# Designing a minibinder against a Dyella antitoxin-domain protein

This site asks a binder to handle several kinds of chemistry at once. Its helices display methionine, valine and tryptophan close to threonines and negatively charged aspartates, and a neighbouring loop ends in tyrosine. The problem is to cover nonpolar surface without leaving polar groups cut off from both water and a partner.

The target is the antitoxin Xre/MbcA/ParS-like toxin-binding domain-containing protein from Dyella, possibly just one domain of it. All structures and changes in binding here come from computation, with nothing measured.

Target sequence: MGIFDETVASLAAVESLRDKARMEAFDLLENEANTLANMVMQALGTRERAASWMCLRQRRLEGKSAYEVLAEGDVDRVWDLMTGAGNDSY

Starting minibinder, 65 residues: PDPLEMLRTGSADRQFVEYLRRRFEEFRARHPGARASDYPPPFSGYSDEELAEIERLMRAALAAN

Predicted complex (target, then binder):
């Protein structure tokens, strides 16, 4: 019964901290880059999904998250991803 | 996203308008004489007249500080 109870509780606590950090990061994005935040919300359908998406590793960002690319100063790559620019034949 | 609608309604923040200008000017520099049908996202699907309006609105938004 109890051999994995502390493991489950510990993993749940980590999940809770991660969710809080994601939402706080998205609050910052909304304040500092409101248009980008709104685009991500529209693409993902909810604020929670948008907040999570910004943190996920993206193949089109060479395995980096959108936040990592923004931190490197390459903001246009994130906007290109959201607007569809640079996808193909032009 | 619909850049023309966003520019018309003032819902684009300055950072996004600057991004649009960079991409618009880059494309026109690389493709002089391009027609409206040649424009890639985020400028695809507009007429020549709509693209001219986008250019005017971007300039106005950036000039306003």
């Amino acid at each position: 019964m109890g051999i994995f109870d502390e493991t489950v509780a510990s993993l749940a606590a980590v999940e809770s901290l991660r969710d809080k950090a994601r939402m706080e990061a998205f609050d910052l994005l909304e304040n500092e880059a409101n248009t980008l935040a709104n685009m991500v919300m529209q693409a993902l359908g909810t604020r929670e999904r948008a907040a999570s998406w910004m943190c996920l590793r993206q193949r089109r960002l060479e395995g980096k998250s959108a936040y990592e690319v923004l931190a490197e100063g390459d903001v246009d790559r994130v906007w290109d991803l959201m607007t569809g620019a640079g996808n193909d034949s032009y | 996203p619909d850049p023309l609608e966003m520019l018309r309604t003032g819902s684009a923040d300055r950072q996004f308008v600057e991004y649009l200008r960079r991409r618009f000017e880059e494309f026109r520099a690389r493709h002089p004489g391009a027609r409206a049908s040649d424009y890639p996202p985020p400028f695809s699907g507009y007429s020549d007249e709509e693209l001219a309006e986008i250019e005017r609105l971007m300039r106005a938004a950036l000039a306003a500080n």

Each mutant is made from, and compared with, the best design so far, called the parent sequence. Mutations always refer to the binder.

## The binder's N-terminus and target Met39

P1F is predicted to be harmful. Binder Pro1 lies in a loop against target Met39 and Thr83, and phenylalanine reaches the same partners, while binder Asp13 loses its close packing against target Thr35. The larger ring may disturb the fit nearby without adding much of its own.

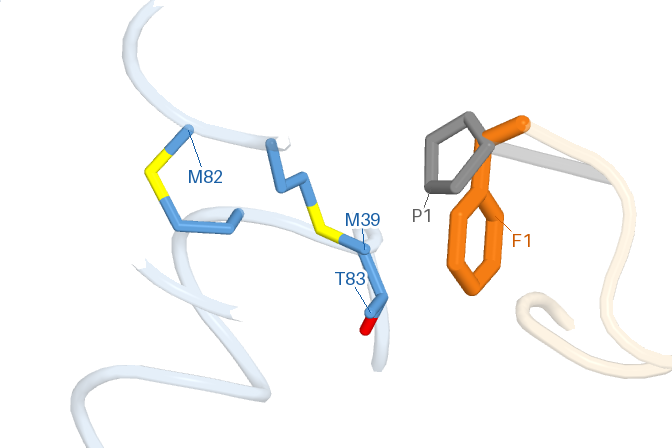
P1F beside target Met39, Met82 and Thr83, with the old side chain in gray, the new one in orange and target residues in blue. These views use one predicted model apiece and draw its polar contacts as dashes; a bond that most other predictions lack is treated as absent in the text.

With M6Y, predicted affinity falls. Met6, in the binder's first helix, only grazes target Thr35 and Met39, and the tyrosine mutant cannot be placed reliably on the target. A rigid ring may fit this edge less easily than flexible methionine.

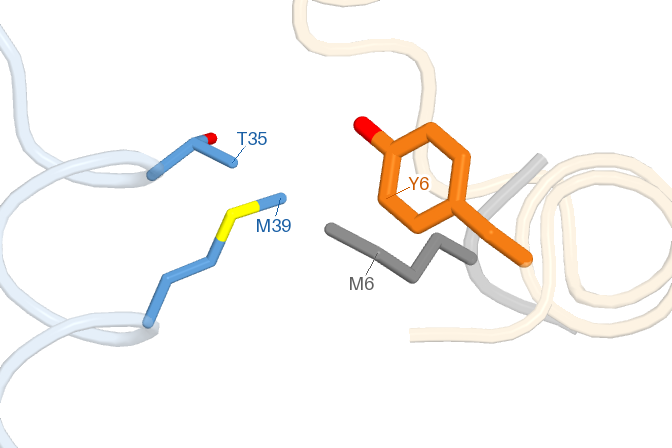
M6Y with target Thr35 and Met39.

Combining P1F with A61Y puts the design far behind in the prediction. Binder Pro1 rests against target Met39 and Thr83, whereas Ala61, in the binder's third helix, has no lasting target contact. The mutant has no dependable bound arrangement. Its loss exceeds that of P1F alone, which implicates A61Y in this pairing, although the contacts do not say why.

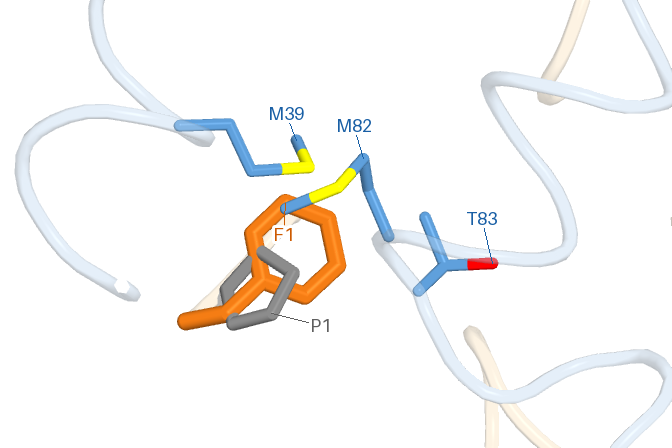
P1F from the P1F/A61Y mutant, with target Met39, Met82 and Thr83.

## Around target Asp76 and Thr35

R22I is expected to give a much weaker binder. Arg22, in the binder's second helix, forms a salt bridge with target Asp76. Isoleucine is short, branched and uncharged, and the mutant's placement becomes uncertain. The likely lesson is that this acidic patch needs a positive partner long enough to reach it.

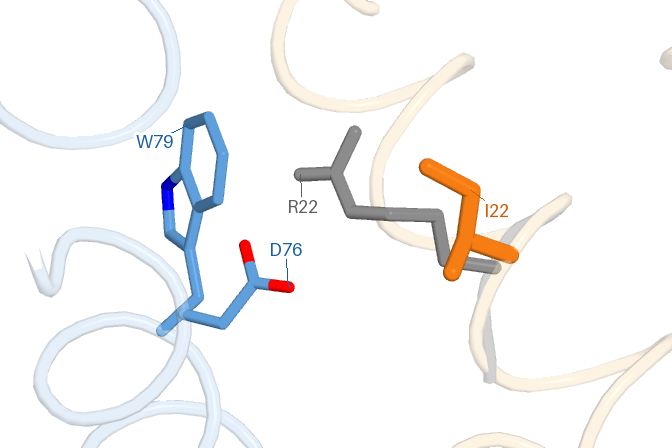
R22I overlaid on the parent's pose, with target Asp76 and Trp79.

Predicted affinity falls sharply with D13T. From a binder loop, Asp13 hydrogen-bonds to the backbone of target Asn34 and Thr35, and also holds Thr35 through further hydrogen bonding and packing. These target residues begin a helix, where exposed backbone NH groups generally welcome a negative charge. Threonine lacks that charge, which may explain why no convincing complex emerges.

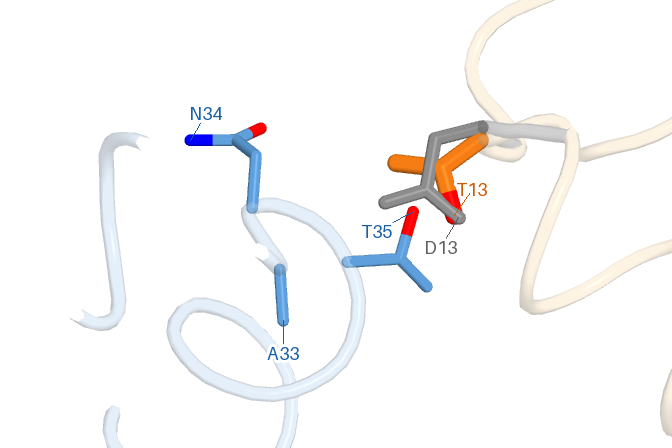
D13T superimposed on the parent's pose, with target Ala33, Asn34 and Thr35.

P1F together with A12V comes out ahead in the prediction. In the binder loop, Ala12 only brushes target Thr35, but valine packs against it. Binder Phe1 keeps proline's partners, target Met39 and Thr83. Elsewhere, binder Gln15 leaves the backbone of target Glu32 to lie against target Val75 and hydrogen-bond to Trp79, while binder Phe16 loses touch with target Met39.

Since P1F alone is unfavourable, A12V makes the difference when Phe1 is present, plausibly by covering the nonpolar part of target Thr35. Valine is not tested without Phe1, so the two may cooperate. Both mutations enter the parent sequence.

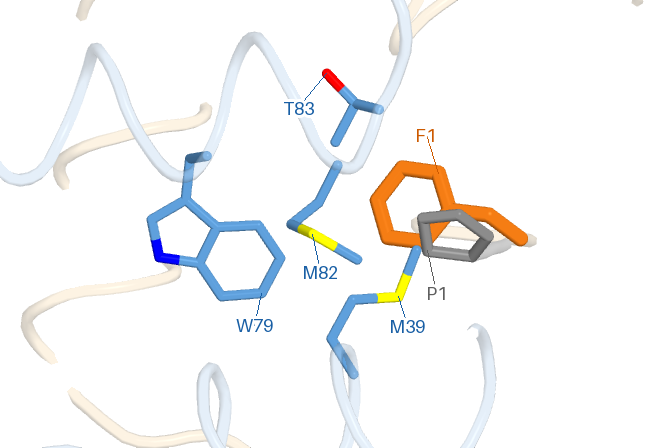
P1F from the P1F/A12V mutant, with target Met39, Trp79, Met82 and Thr83.

The pair D13T and F27I is predicted to be very harmful. It removes the carboxylate that engages target Asn34 and Thr35, along with a ring in the binder's second helix that has no persistent target contact in this parent. No reliable binding mode remains. D13T caused a large loss by itself earlier and could account for this one, leaving the effect of F27I unknown.

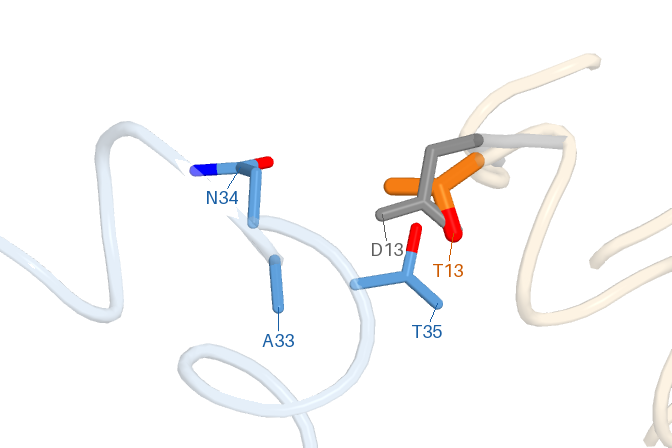
D13T from the D13T/F27I mutant, laid onto the parent's pose with target Ala33, Asn34 and Thr35.

## Target Trp79 and the Tyr90 edge

Q15W lowers predicted affinity steeply. Gln15, in the binder's second helix, touches target Val75 and hydrogen-bonds to target Trp79, while the tryptophan mutant finds no well-defined position. An indole is probably too bulky here, and it cannot accept a hydrogen bond as glutamine's amide can.

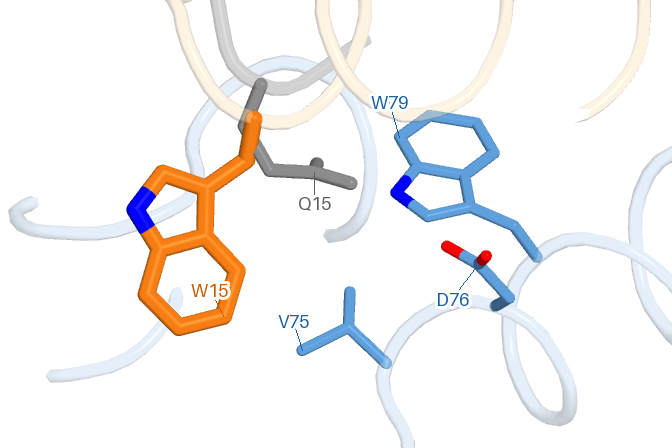
Q15W with target Val75, Asp76 and Trp79.

The H31F mutant is expected to be a weaker binder. Neither histidine nor phenylalanine at this binder loop position keeps contact with the target, so the interface contacts leave the result unexplained.

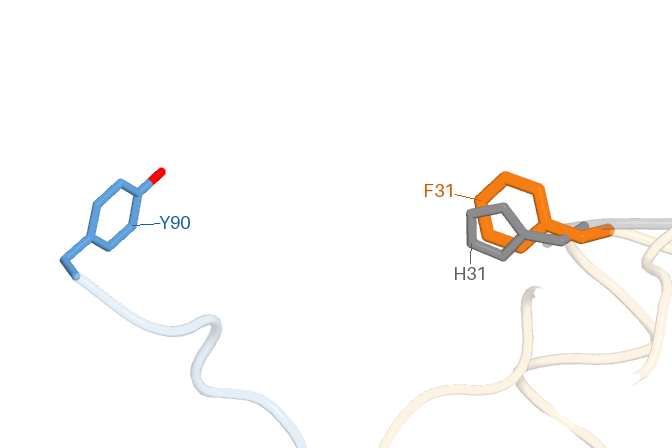
H31F with target Tyr90.

V12Y with F16Q comes out far behind in the prediction. In the parent sequence, Val12 covers target Thr35, and Phe16, on the binder's second helix, spans target Thr35 and Trp79. The mutant's bound geometry is uncertain. Tyrosine could crowd the loop, and glutamine could leave nonpolar surface uncovered, but their effects cannot be separated.

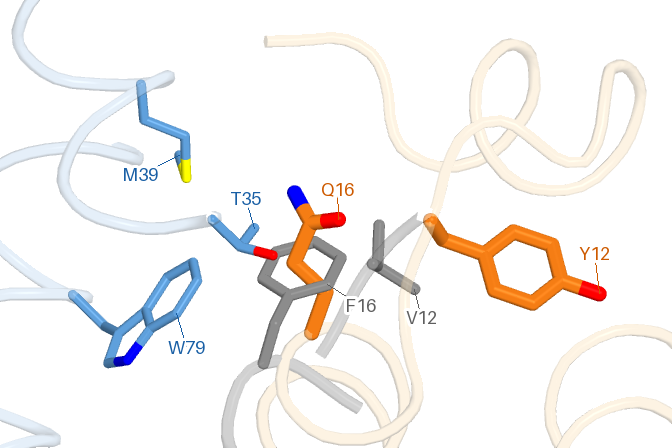
V12Y and F16Q with target Thr35, Met39 and Trp79.

With E26R, predicted affinity rises. Glu26, in the binder's second helix, has no regular partner on the target, whereas arginine makes glancing contact with target Tyr90. Other contacts appear too: binder Arg23 packs against that tyrosine, the backbone of binder Pro41 hydrogen-bonds to it, and binder Pro40 meets target Ser89.

Arginine may help the target's terminal loop settle against the binder, and replacing a negative charge with a positive one probably suits this acidic site. E26R joins the parent sequence.

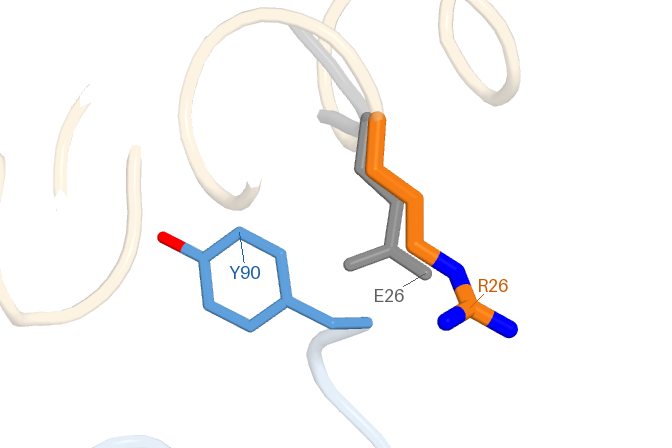
E26R with target Tyr90.

## The binder's flanking loops

Together, S37A and Y46L are predicted to be helpful. Both positions lie in the long loop after the binder's second helix, and neither holds a target contact before or after mutation. An effect on loop shape is possible, but the contacts offer no explanation, and neither mutation can be credited alone. Both are carried forward.

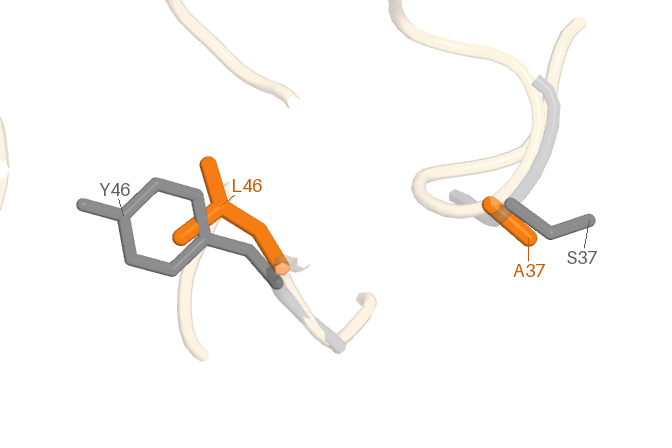
S37A and Y46L, with no target residue near enough to be drawn.

F1N brings a large fall in predicted affinity. Binder Phe1 lies against target Met39 and Thr83; asparagine keeps Met39, gives up Thr83 and hydrogen-bonds to the backbone of target Met82. Binder Gln15 abandons target Val75 and Trp79 for the Glu32 backbone, and binder Phe16 regains target Met39. The new contacts apparently fail to repay those lost, a reminder that an exposed hydrogen bond often just replaces one to water.

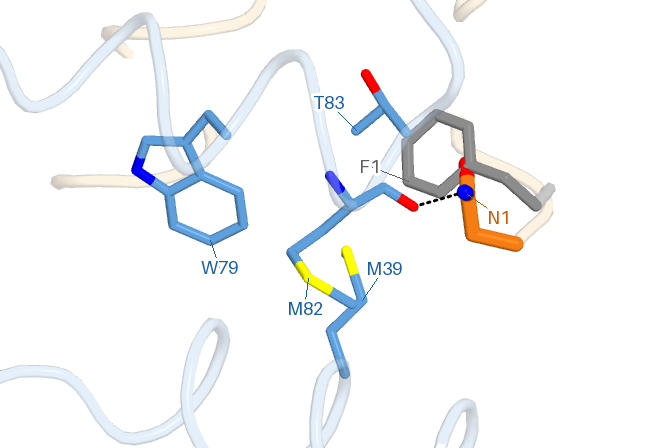
F1N with target Met39, Trp79, Met82 and Thr83.

## The binder's second helix and the loop before it

The mutant carrying Q15L and Y19H is expected to bind much more weakly. Binder Tyr19 nestles among target Asp76, Trp79, Asp80 and Thr83, hydrogen-bonding to Asp80 and Thr83. Histidine has less reach, and leucine cannot reproduce the hydrogen bond from binder Gln15 to target Trp79. The mutant yields no trustworthy complex, and either mutation or both could be responsible.

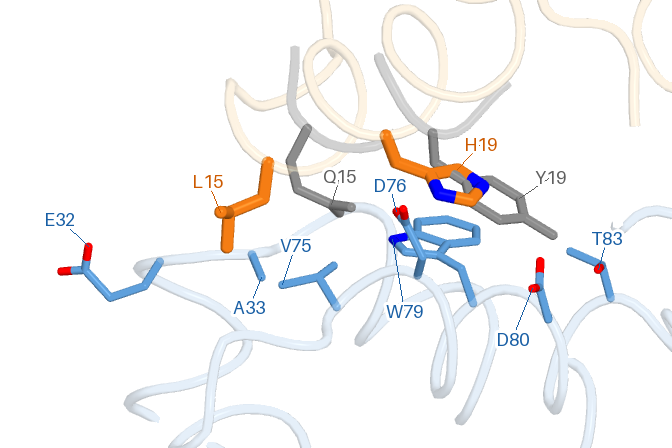
Q15L and Y19H with target residues including Val75, Asp76, Trp79, Asp80 and Thr83.

Q15V comes out behind in the prediction. Valine preserves the contact with target Val75 but loses the hydrogen bond to target Trp79, suggesting that glutamine's polar tip contributes something packing cannot replace. The loss is milder than with tryptophan, as would be expected if a small side chain still fits.

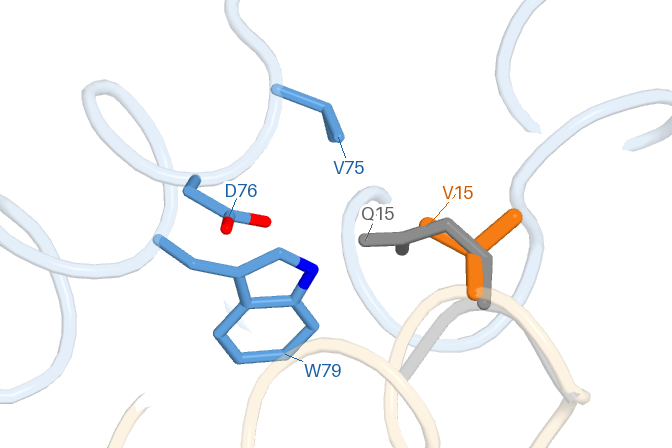
Q15V with target Val75, Asp76 and Trp79.

D13N plus F43H is predicted to be strongly harmful. In the parent sequence, Asp13 engages target Asn34 and Thr35, while Phe43, in the binder's long loop, only skims target Tyr90. How the mutant would sit is unclear. Asparagine keeps aspartate's shape without its charge, so the result fits the reading of D13T, though F43H may share the responsibility.

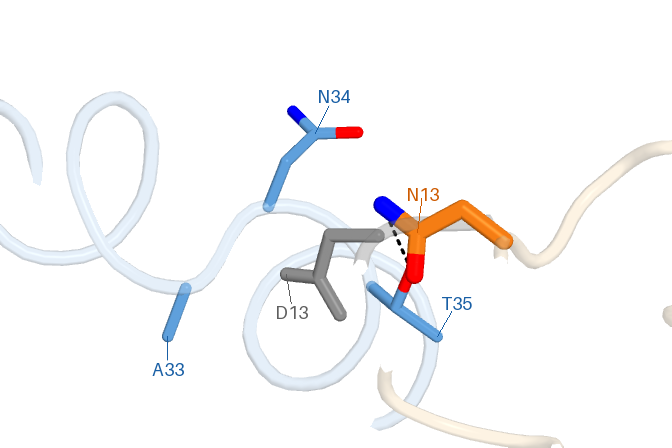
D13N from the D13N/F43H mutant, with target Ala33, Asn34 and Thr35.

## The whole interface

The best design carries P1F, A12V, E26R, S37A and Y46L. It comes out far ahead of the start in the prediction, and its interface is modelled with confidence.

Final sequence: FDPLEMLRTGSVDRQFVEYLRRRFERFRARHPGARAADYPPPFSGLSDEELAEIERLMRAALAAN

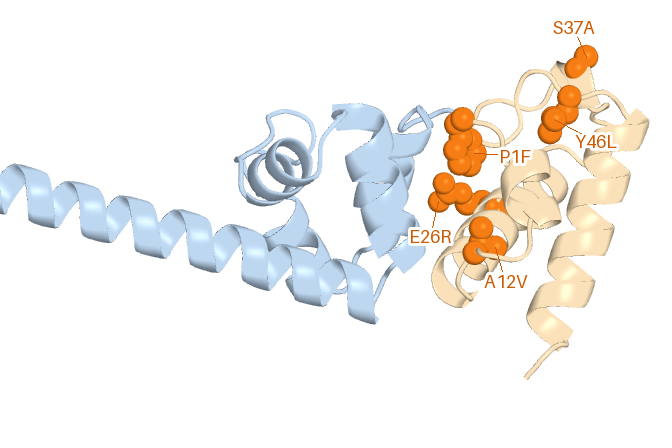
The final complex, with the target in pale blue, the binder in pale orange and side chains that differ from the start as orange spheres.

The predictions favour a binder whose second helix matches the target's mixed chemistry. Aromatic Phe16 and Tyr19 on that helix cover target Trp79, and the tyrosine also hydrogen-bonds to target Asp80 and Thr83. Binder Gln15 supplies an amide for target Trp79, while binder Arg22 and Arg23 supply positive charge for the target's Asp76 and Asp80 patch. Of these binder positions, only 15 and 22 are tested individually.

At the start of the target helix bearing Thr35, the favoured binder has aspartate at position 13 and compact, nonpolar valine at 12, with hydrophobic residues at 1 and 6 against target Met39. At the other edge, target Tyr90 is surrounded by binder Arg23, Arg26, Phe27 and Pro40 to Pro42, and in the final model binder Arg26 and Arg30 hydrogen-bond to its backbone. Arginine is preferred to glutamate at binder position 26.

The predictions argue against removing the charge at binder positions 13 or 22, replacing Gln15 with a hydrophobic side chain, putting tyrosine at 6, or trading the ring at 1 for a small polar group. They also caution against treating positions outside the interface as free to change, since mutations there move predicted affinity in both directions.